# Antibody mutations at the surface of a DUF952 domain protein

The antibody Fv described here covers a patch of helices, strands and loops on a DUF952 domain protein from Agaricales. The patch includes a helical stretch rich in charged and polar side chains, a group of histidines and other aromatic residues, and a loop bearing a lysine.

Target sequence: MVAPTYIYKIVPASTPPPDLLPEALPVSDLDKNDGFLHLSTALQIPGTLKRFFADEERVFILRIVYKDVESVVKWENSKGRTPGGVGEEDMYPHIYNGLRLGKNEIESIMEWVNQQGWESAINKATVEGWFVY

Starting design: VH: EVQLVQSGAEVKKPGESLKISCKGSGYTFTKYNNGWVRQMPGKGLEWMGLIFPDLDDIEYSPSFQGQVTISADKSITTAYLQWSSLKASDTAMYYCARVGSNDRGHSLSWGQGTLVTVSS VL: DIVMTQTPLSSPVTLGQPASISCRSSQSLLTYEGSNLLSWLQQRPGQPPRLLIYEADDRASGVPDRFSGSGAGTDFTLKISRVEAEDVGVYYCMQSLAVIRTFGGGTKVEIK

A model of the two together, with the target as the first chain:
């Protein structure tokens, strides 16, 4: 599988990132419990939005340049726990950097609006060239 | 083999201090988190707090915040639970638990328990 | 606060017959990667808790296959297909989605 250009994190609008990014954003309980940051590829984001954010009106999508973090990324599934192949189906990129996601990791942020689904926001970001594998 | 060995049973009076221990072996101590769980006589399990040795961080359940102190000594792979002034209501069994930081519950292990009895 | 509600409180069972224990959480335990962060614990009389099931349906090492977990989201079930004498004890569900875990109230399984 081909390595992605970017990996992404979904942040609900109830906890928006501040205008001036800190060294690290607050960490979710899931990330804290696991000791790594959970991120997603562009291929995984649509399914996650549909399944878990259907009732949210807005989200923030954080974009991270994969090459900048690849040395601390492990590709793991929820059941295997053994590192898998880069970009393989059902493997999720996990950043093992001490739970730091802030000004030095985040390359760009986009706000997406739920308009009877996420398809409109996804299509717009894709056409604009922002949301890419 | 993973083992969590807790310090022995304690009989104390109200107002006394106490520190009980949980020594972990058979695993890399700083790769796992350590929790403390209370079980009052005849009652269920209550999570008291969790220490993250790799992060130097401690989180307490709201009911236990300010009531106990959780700590660890990484050099001897030991977690601690302590009271500055015991109450009779602290009479319970206390378990330490090892919690995986990257396995979604797979590595949950328990110590044998430490019975603490506080009576006049 | 994730509240865990467990039923029944007591489950007297004839030896060799099945037992079923229900656990309901006040919010979904499903993560974005598809994991349900629900565990089942067994506590035999006079013993510490023992992990039986993690991630809703995965048996821990050394746990007999007569124990099975199922469910997703907010509703979970532990089944013992044929209860044996050694299965007497209290069973707890536990969520680990939050840093501070919470437990169900427990279900006592006993031989009638």
């Amino acid at each position: 599988m081909v390595a992605p250009t970017y990996i992404y994190k979904i942040v609900p609008a109830s906890t928006p990132p501040p205008d001036l990014l800190p060294e690290a954003l607050p960490v979710s309980d899931l990330d804290k419990n696991d000791g790594f940051l959970h991120l997603s590829t562009a291929l995984q984001i649509p399914g996650t939005l549909k399944r878990f954010f259907a009732d949210e009106e807005r989200v923030f999508i954080l974009r991270i340049v994969y090459k900048d973090v690849e040395s601390v990324v492990k590709w793991e599934n929820s059941k295997g726990r053994t590192p898998g192949g880069v970009g393989e189906e059902d493997m999720y990129p996990h950043i093992y950097n001490g739970l730091r996601l802030g000004k030095n990791e985040i390359e760009s942020i986009m706000e997406w609006v739920n308009q009877q689904g996420w398809e409109s926001a996804i299509n717009k970001a894709t056409v604009e060239g922002w949301f890419v594998y | 083999e993973v083992q969590l060995v807790q310090s022995g049973a304690e009989v104390k009076k109200p107002g006394e201090s106490l520190k009980i221990s949980c020594k972990g072996s058979g695993y890399t101590f700083t790769k796992y988190n350590n929790g403390w769980v209370r079980q009052m006589p005849g009652k269920g399990l209550e999570w008291m707090g969790l220490i993250f040795p790799d992060l130097d961080d401690i989180e307490y359940s709201p009911s236990f915040q300010g009531q106990v102190t959780i700590s660890a000594d990484k050099s001897i792979t030991t977690a601690y639970l302590q009271w500055s002034s015991l109450k009779a209501s602290d009479t319970a069994m206390y378990y330490c638990a090892r919690v995986g930081s990257n396995d979604r519950g797979h590595s949950l292990s328990w110590g044998q328990g430490t019975l603490v009895t506080v009576s006049s | 606060d994730i509240v865990m509600t467990q039923t029944p409180l007591s489950s007297p069972v004839t030896l060799g017959q099945p037992a079923s224990i229900s656990c309901r959480s006040s919010q979904s335990l499903l993560t974005y990667e598809g994991s349900n962060l629900l565990s089942w614990l067994q506590q035999r009389p006079g013993q510490p808790p023992r992990l039986l099931i993690y991630e809703a349906d995965d048996r821990a090492s050394g746990v007999p296959d007569r124990f099975s977990g199922s469910g997703a989201g907010t509703d979970f079930t532990l089944k013992i297909s044929r209860v044996e004498a050694e299965d007497v004890g209290v069973y707890y569900c536990m969520q680990s989605l939050a840093v501070i875990r919470t437990f169900g109230g427990g279900t006592k399984v006993e031989i009638k």

All structures and outcomes here are computed predictions, and no affinity is measured. Numbering is sequential along each chain, with no antibody scheme applied, and heavy and light denote the binder's chains. Each candidate is built on and compared with the current lead, initially the starting design.

## Light Y32F + light E33Y

Light Y32F + light E33Y makes the modelled interaction much weaker. In the current lead's CDR-L1, light Tyr32 rests against target Thr48, Phe52 and Phe53. Light Glu33 sits against target His38, Tyr92 and His94, hydrogen bonding to the last. The candidate cannot be placed reliably. A bulky ring may fit poorly where the carboxylate sits, but the hydroxyl removed next door could also matter.

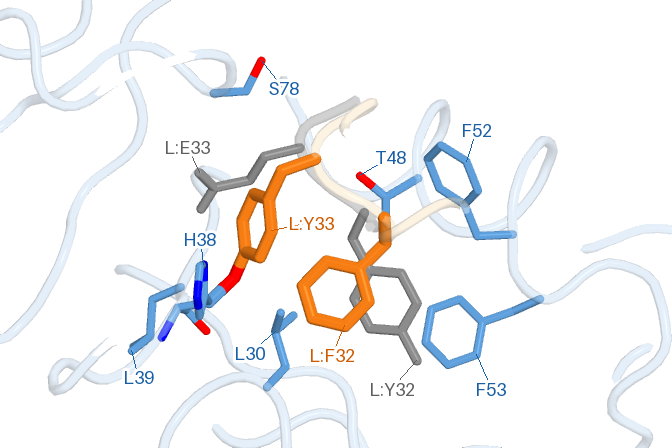
Light E33Y and Y32F, with old side chains in gray, new ones in orange, and target residues including His38, Thr48 and Phe52 in blue. Each close-up shows one of several predicted models, with close polar atoms joined by dashes; the discussion ignores those that don't recur across predictions.

## Heavy S101I + light V99I

With heavy S101I + light V99I, the modelled interaction is about unchanged, and neither mutation is kept. Heavy position 101, in CDR-H3, trades backbone hydrogen bonds with target Asp34 and Gly35 for packing against that aspartate. In CDR-L3, light Ile99 preserves valine's contacts with target Asp29 and Lys32 and also reaches target Asn33. The added packing may offset the lost bonds.

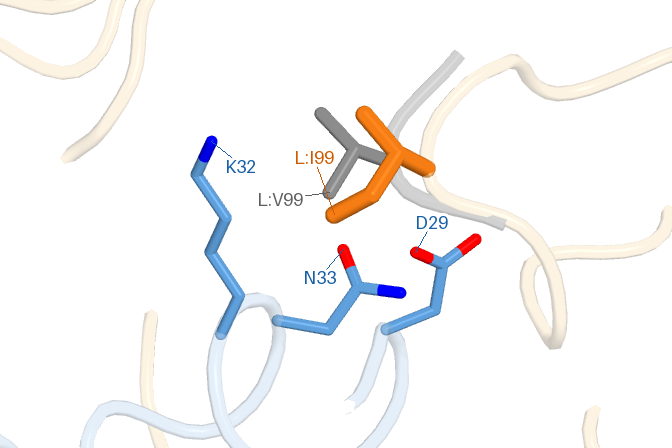
Light V99I beside target Asp29, Lys32 and Asn33.

## Heavy E59G + heavy R104N

Heavy E59G + heavy R104N brings a predicted loss. Heavy Glu59 in CDR-H2 forms a salt bridge with target Lys32, as does heavy Arg104 in CDR-H3 with target Asp34. Neither neutral replacement holds a lasting contact. Losing these charge pairs probably outweighs a new backbone hydrogen bond between light Glu33 and target Ser78.

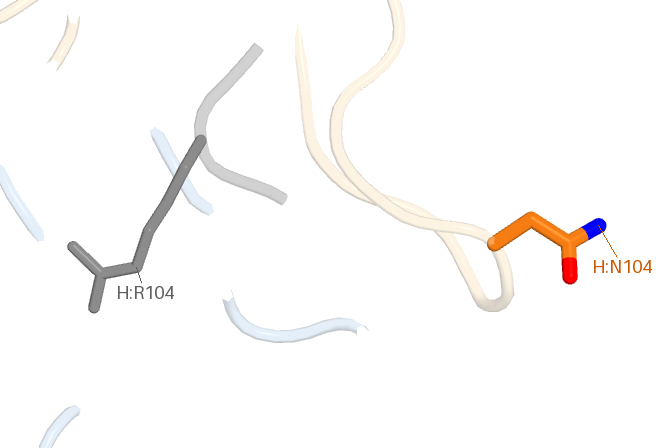
Heavy R104N, with the old binder overlaid on the new pose and no target residue near enough to draw.

## Light L30V + light E33H

A large predicted loss follows light L30V + light E33H. In the current lead, light Leu30 lies against target Phe52, while light Glu33 engages the target histidines. The candidate has no dependable pose, so its contacts are unknown. Valine's shorter reach, the missing negative charge, or both could be responsible.

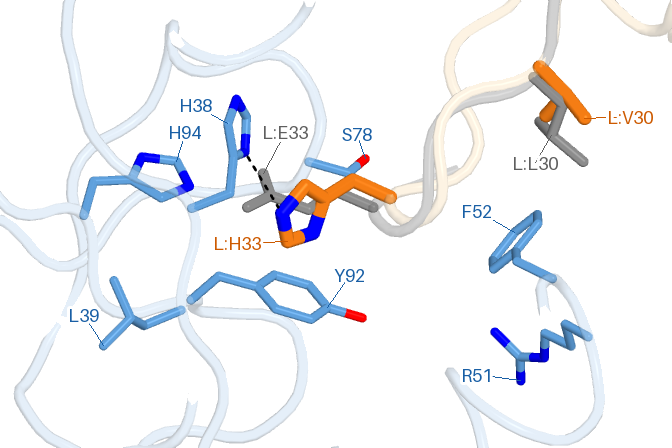
Light E33H and L30V with target residues including His38, Phe52, Tyr92 and His94.

## Light Y54Q + light S96Q

Light Y54Q + light S96Q yields no clear predicted gain or loss, and the current lead stays. Light framework position 54 gives up its packing against target Arg81. Light Gln96 only grazes target Asn33, where serine makes a backbone hydrogen bond. Contacts with target Leu30, Asp34 and Phe36 also drop away, so the contacts do not explain the even result.

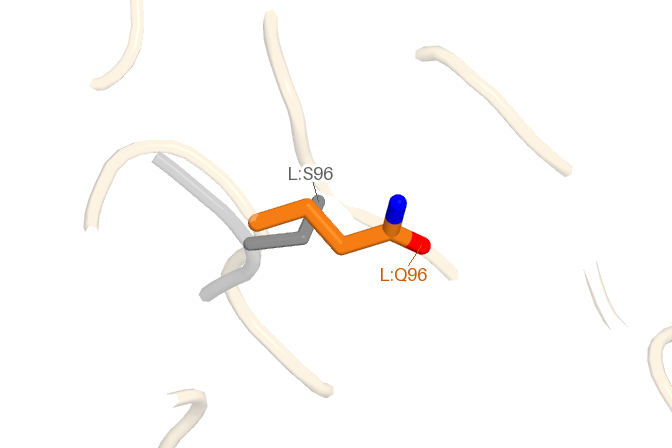
Light S96Q, with no target residue close enough to show.

## Light E33D + light S35G

The modelled interaction gets far weaker with light E33D + light S35G. Light Asp33 still meets target Tyr92 and makes a backbone hydrogen bond with target Ser78, but it loses target His38 and His94. Light position 35 merely brushes target Ser78 before and after. Aspartate keeps the charge but is a methylene shorter, which suggests that reach matters, although glycine may also loosen the loop.

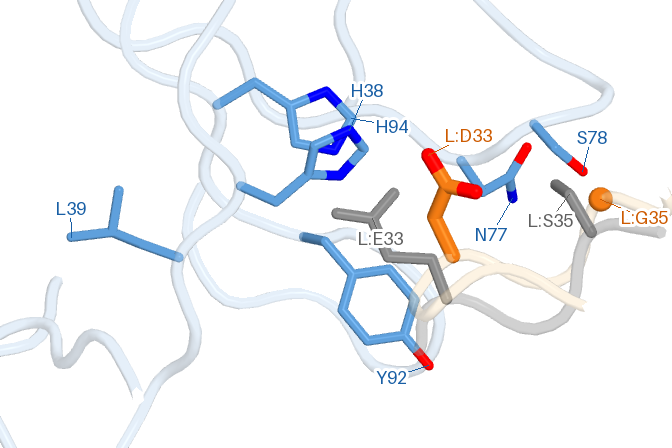
Light E33D and S35G near target His38, Ser78, Tyr92 and His94.

## Heavy D103E + light T31L

Heavy D103E + light T31L produces a large predicted loss. Local contacts do not account for it: heavy position 103 has no stable partner in either design, and light position 31 stays against target Leu30. Elsewhere, heavy Ser101 loses its bond to target Asp34, heavy Asn102 leaves target Phe36, and light Leu97 loses its bond to target Asn33. The loops may have shifted.

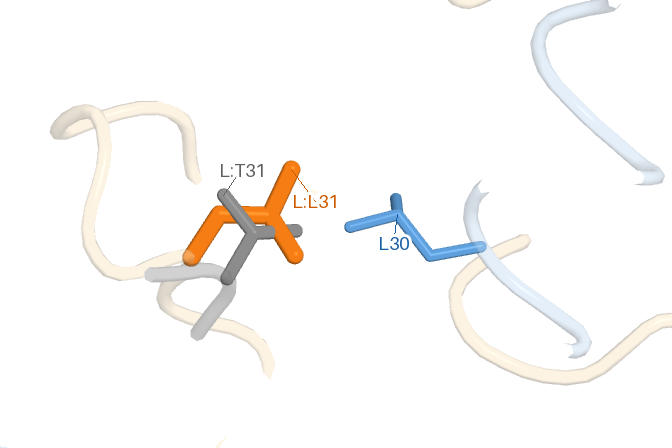
Light T31L next to target Leu30.

## Heavy N102G + light L97F

Heavy N102G + light L97F gives a predicted gain, and this candidate becomes the current lead. Heavy Asn102 leans on target Phe36, whereas the glycine forms a backbone-to-backbone hydrogen bond with target Asp34. Light Phe97 loses leucine's backbone bond to target Asn33 and only skims that residue and target Asp29. Light Glu55 gains a backbone hydrogen bond with target Lys79. Glycine's flexibility may help CDR-H3 settle, but the two mutations' effects cannot be separated.

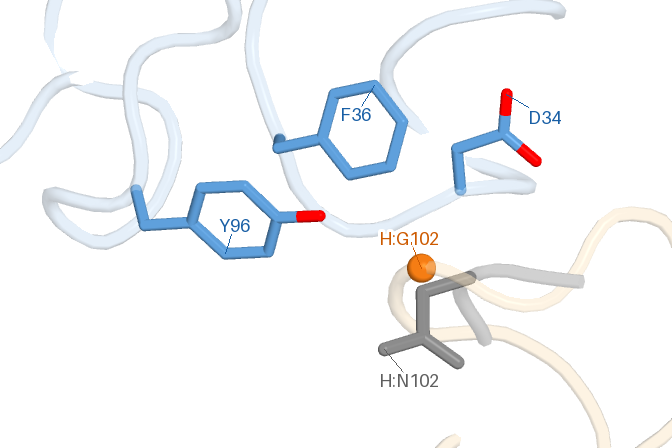
Heavy N102G with target Asp34, Phe36 and Tyr96.

## Heavy F52V + heavy V99P

With heavy F52V + heavy V99P, the modelled interaction gets stronger, and both mutations join the current lead. Heavy Val52 touches target Lys32, as the phenylalanine does, and heavy position 99 has no persistent target contact either way.

The contacts change elsewhere. Heavy Asn33 gains a hydrogen bond to the backbone of target Lys32, and heavy Asp54 settles against target Gly98 and Leu99. Backbone bonds from heavy Gly102 to target Asp34 and from light Val99 to target Asp29 disappear, as does a salt bridge between light Glu55 and target Lys79. The smaller valine, the rigid proline, or both may reseat the heavy loops.

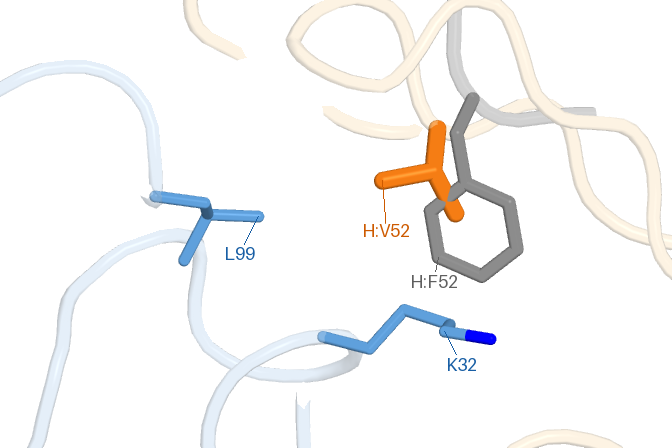
Heavy F52V beside target Lys32 and Leu99.

## Heavy H106Y + light E33Y

Heavy H106Y + light E33Y leaves the modelled interaction much weaker, and no trustworthy pose emerges. In the current lead, heavy His106 has only a glancing contact with target Gly80, while light Glu33 hydrogen bonds to target His38 and His94. Losing the glutamate is the likelier cause, though the pairing leaves this unproven.

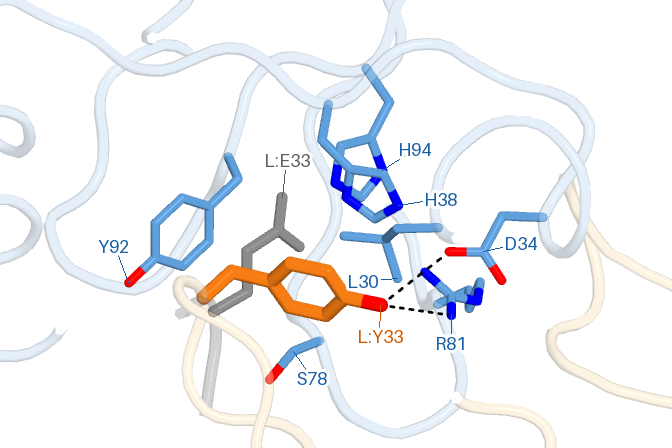
Light E33Y with target residues including His38, Tyr92 and His94.

## Heavy D103R + light V99T

The result of heavy D103R + light V99T is a predicted loss. In the current lead, heavy Asp103 forms a salt bridge with target Lys74 and backbone hydrogen bonds with target Glu76 and Tyr96. Arginine retains only a faint touch on that tyrosine, plausibly because its positive charge suits the lysine poorly. Light Thr99 exchanges packing against target Asp29 and Lys32 for a hydrogen bond to the aspartate. Heavy-chain contacts with target Asp34, Gly35 and Leu99 also go.

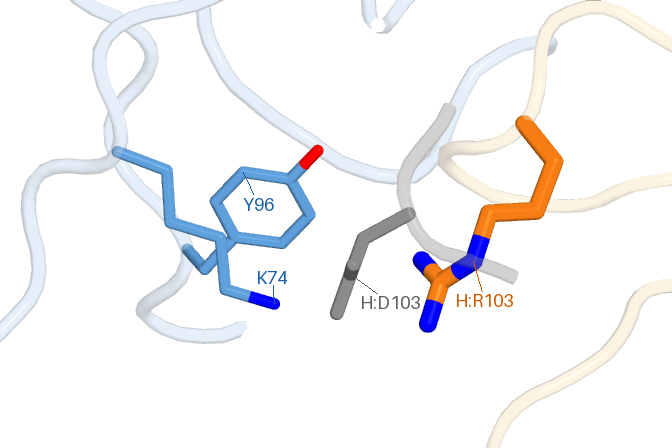
Heavy D103R near target Lys74 and Tyr96, with the old binder overlaid on the new pose.

## Heavy D103H + light F97W

Heavy D103H + light F97W weakens the modelled interaction. Heavy His103 lies against target Gly80 in place of target Lys74, Glu76 and Tyr96, and neighbouring heavy Ser101 and Arg104 lose hydrogen bonds. Light Trp97, like phenylalanine, hardly engages target Asp29 and Asn33. The pattern suggests that the aspartate helps anchor CDR-H3 in this lead.

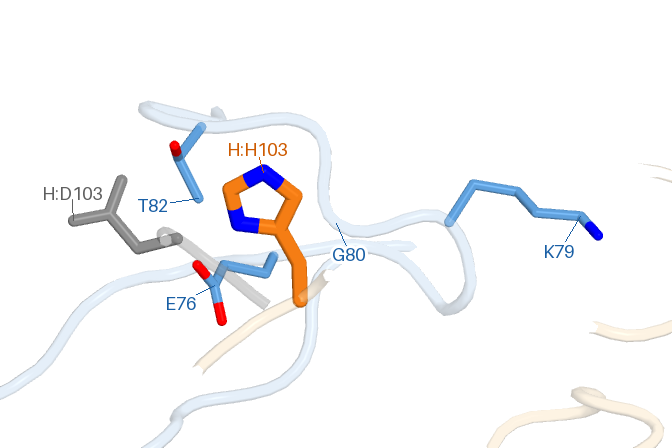
Heavy D103H with target Glu76, Lys79, Gly80 and Thr82, the old binder superimposed on the new pose.

## Light Y32R + light A98Q

A predicted loss accompanies light Y32R + light A98Q. Light Arg32 keeps tyrosine's contacts with target Thr48 and Phe52 and adds target Phe53, but it puts a positive charge near target Lys9. Light Gln98 preserves the backbone bond to target Asn33. Elsewhere, backbone bonds to target Asp29 and Asp34 return, the salt bridge to target Lys74 breaks, and heavy Glu59 nears the like-charged target Asp29. Poorer charge matching is a plausible cause.

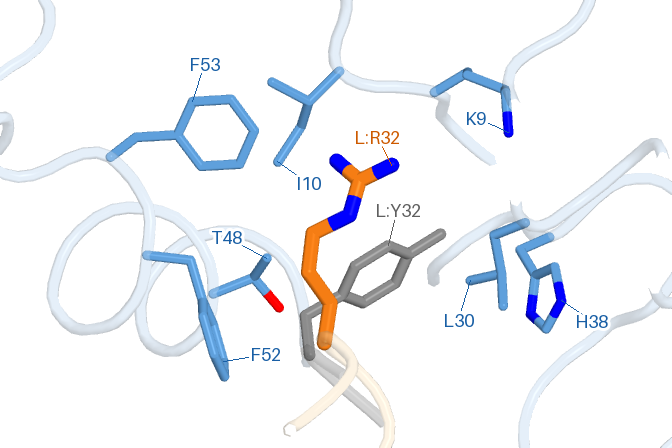
Light Y32R among target residues including Lys9, Thr48, Phe52 and Phe53.

## Heavy R104Y + heavy H106F

For heavy R104Y + heavy H106F, the predicted loss is large. In the current lead, heavy Arg104 hydrogen bonds to the backbone of target Gly35 and lies against target Tyr96. Its replacement scarcely reaches target Arg81. Heavy Phe106 loses histidine's slight contact with target Gly80, and heavy Asp103 lets go of target Tyr96. The new rings appear unable to support the loop's polar network.

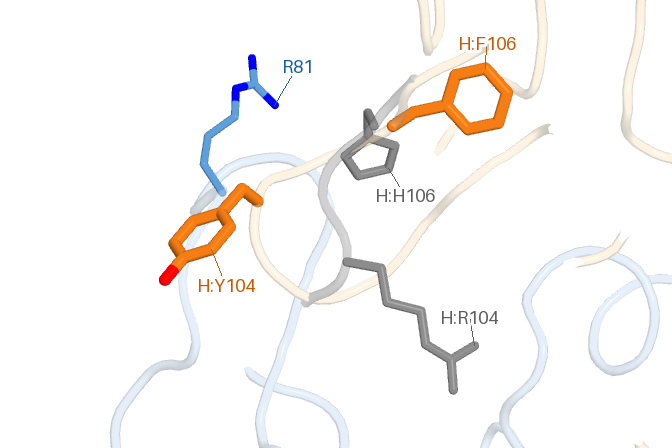
Heavy R104Y and H106F with target Arg81, the old binder overlaid on the new pose.

## Heavy D57Y + light Y32N

The modelled interaction becomes far weaker under heavy D57Y + light Y32N. The mutations remove an acid that pairs with target Lys32 and a ring that rests on target Thr48 and Phe52. Either could matter, and the candidate's placement is too uncertain to show new contacts.

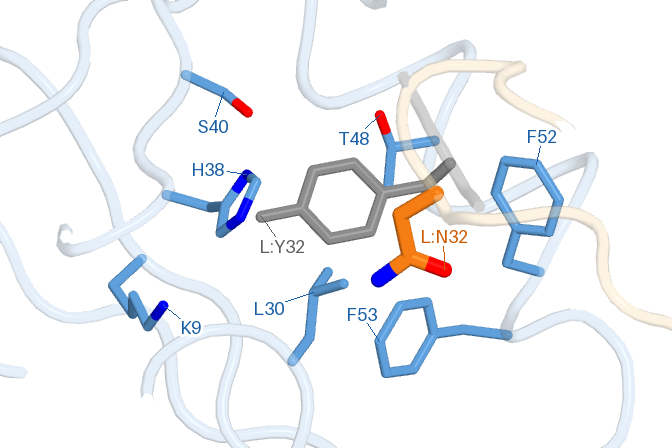
Light Y32N with target residues including Lys9, Thr48, Phe52 and Phe53.

## Heavy F52V + heavy V99P + heavy N102G + light L97F

The best design overall carries these four mutations. Its modelled interaction is much stronger than the starting design's, and its interface is predicted with confidence.

Final design: VH: EVQLVQSGAEVKKPGESLKISCKGSGYTFTKYNNGWVRQMPGKGLEWMGLIVPDLDDIEYSPSFQGQVTISADKSITTAYLQWSSLKASDTAMYYCARPGSGDRGHSLSWGQGTLVTVSS VL: DIVMTQTPLSSPVTLGQPASISCRSSQSLLTYEGSNLLSWLQQRPGQPPRLLIYEADDRASGVPDRFSGSGAGTDFTLKISRVEAEDVGVYYCMQSFAVIRTFGGGTKVEIK

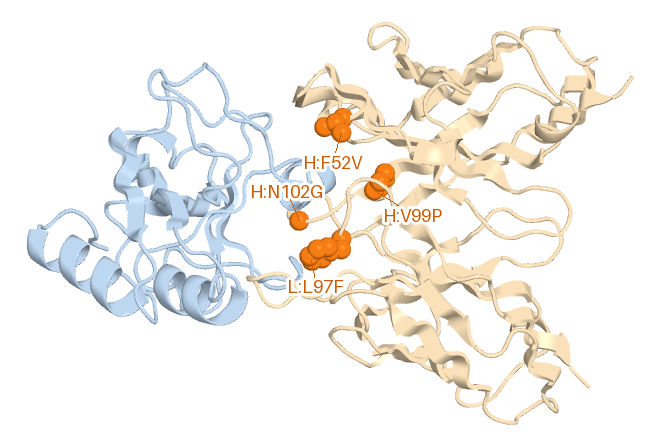
The final complex, with the target in pale blue, the binder in pale orange and side chains that differ from the start as orange spheres.

## What the predictions favor

Because every candidate pairs two mutations, preferences at single positions are inferences. In CDR-L1, the predictions favor light Glu33, an acid long enough to reach target His38 and His94. They also favor light Leu30 and Tyr32 as uncharged packing partners for target Phe52.

Around target Lys32, they favor the acids heavy Asp57 and Glu59, with nonpolar heavy Val52 and Leu55 alongside. CDR-L3 supplies hydrogen bonds to target Asn33, and light Asp57 and Asp58, which are never varied, pair with target Lys79. In CDR-H3, the favored combination has heavy Pro99 and Gly102, which may shape the loop, heavy Asp103 facing target Lys74, and heavy Arg104 reaching target Gly35 and Tyr96.

The predictions argue against shortening light Glu33 or replacing it with a ring, placing positive charge near target Lys9 or Lys74, removing the acids around target Lys32, and exchanging heavy Arg104 for a short amide or an aromatic side chain.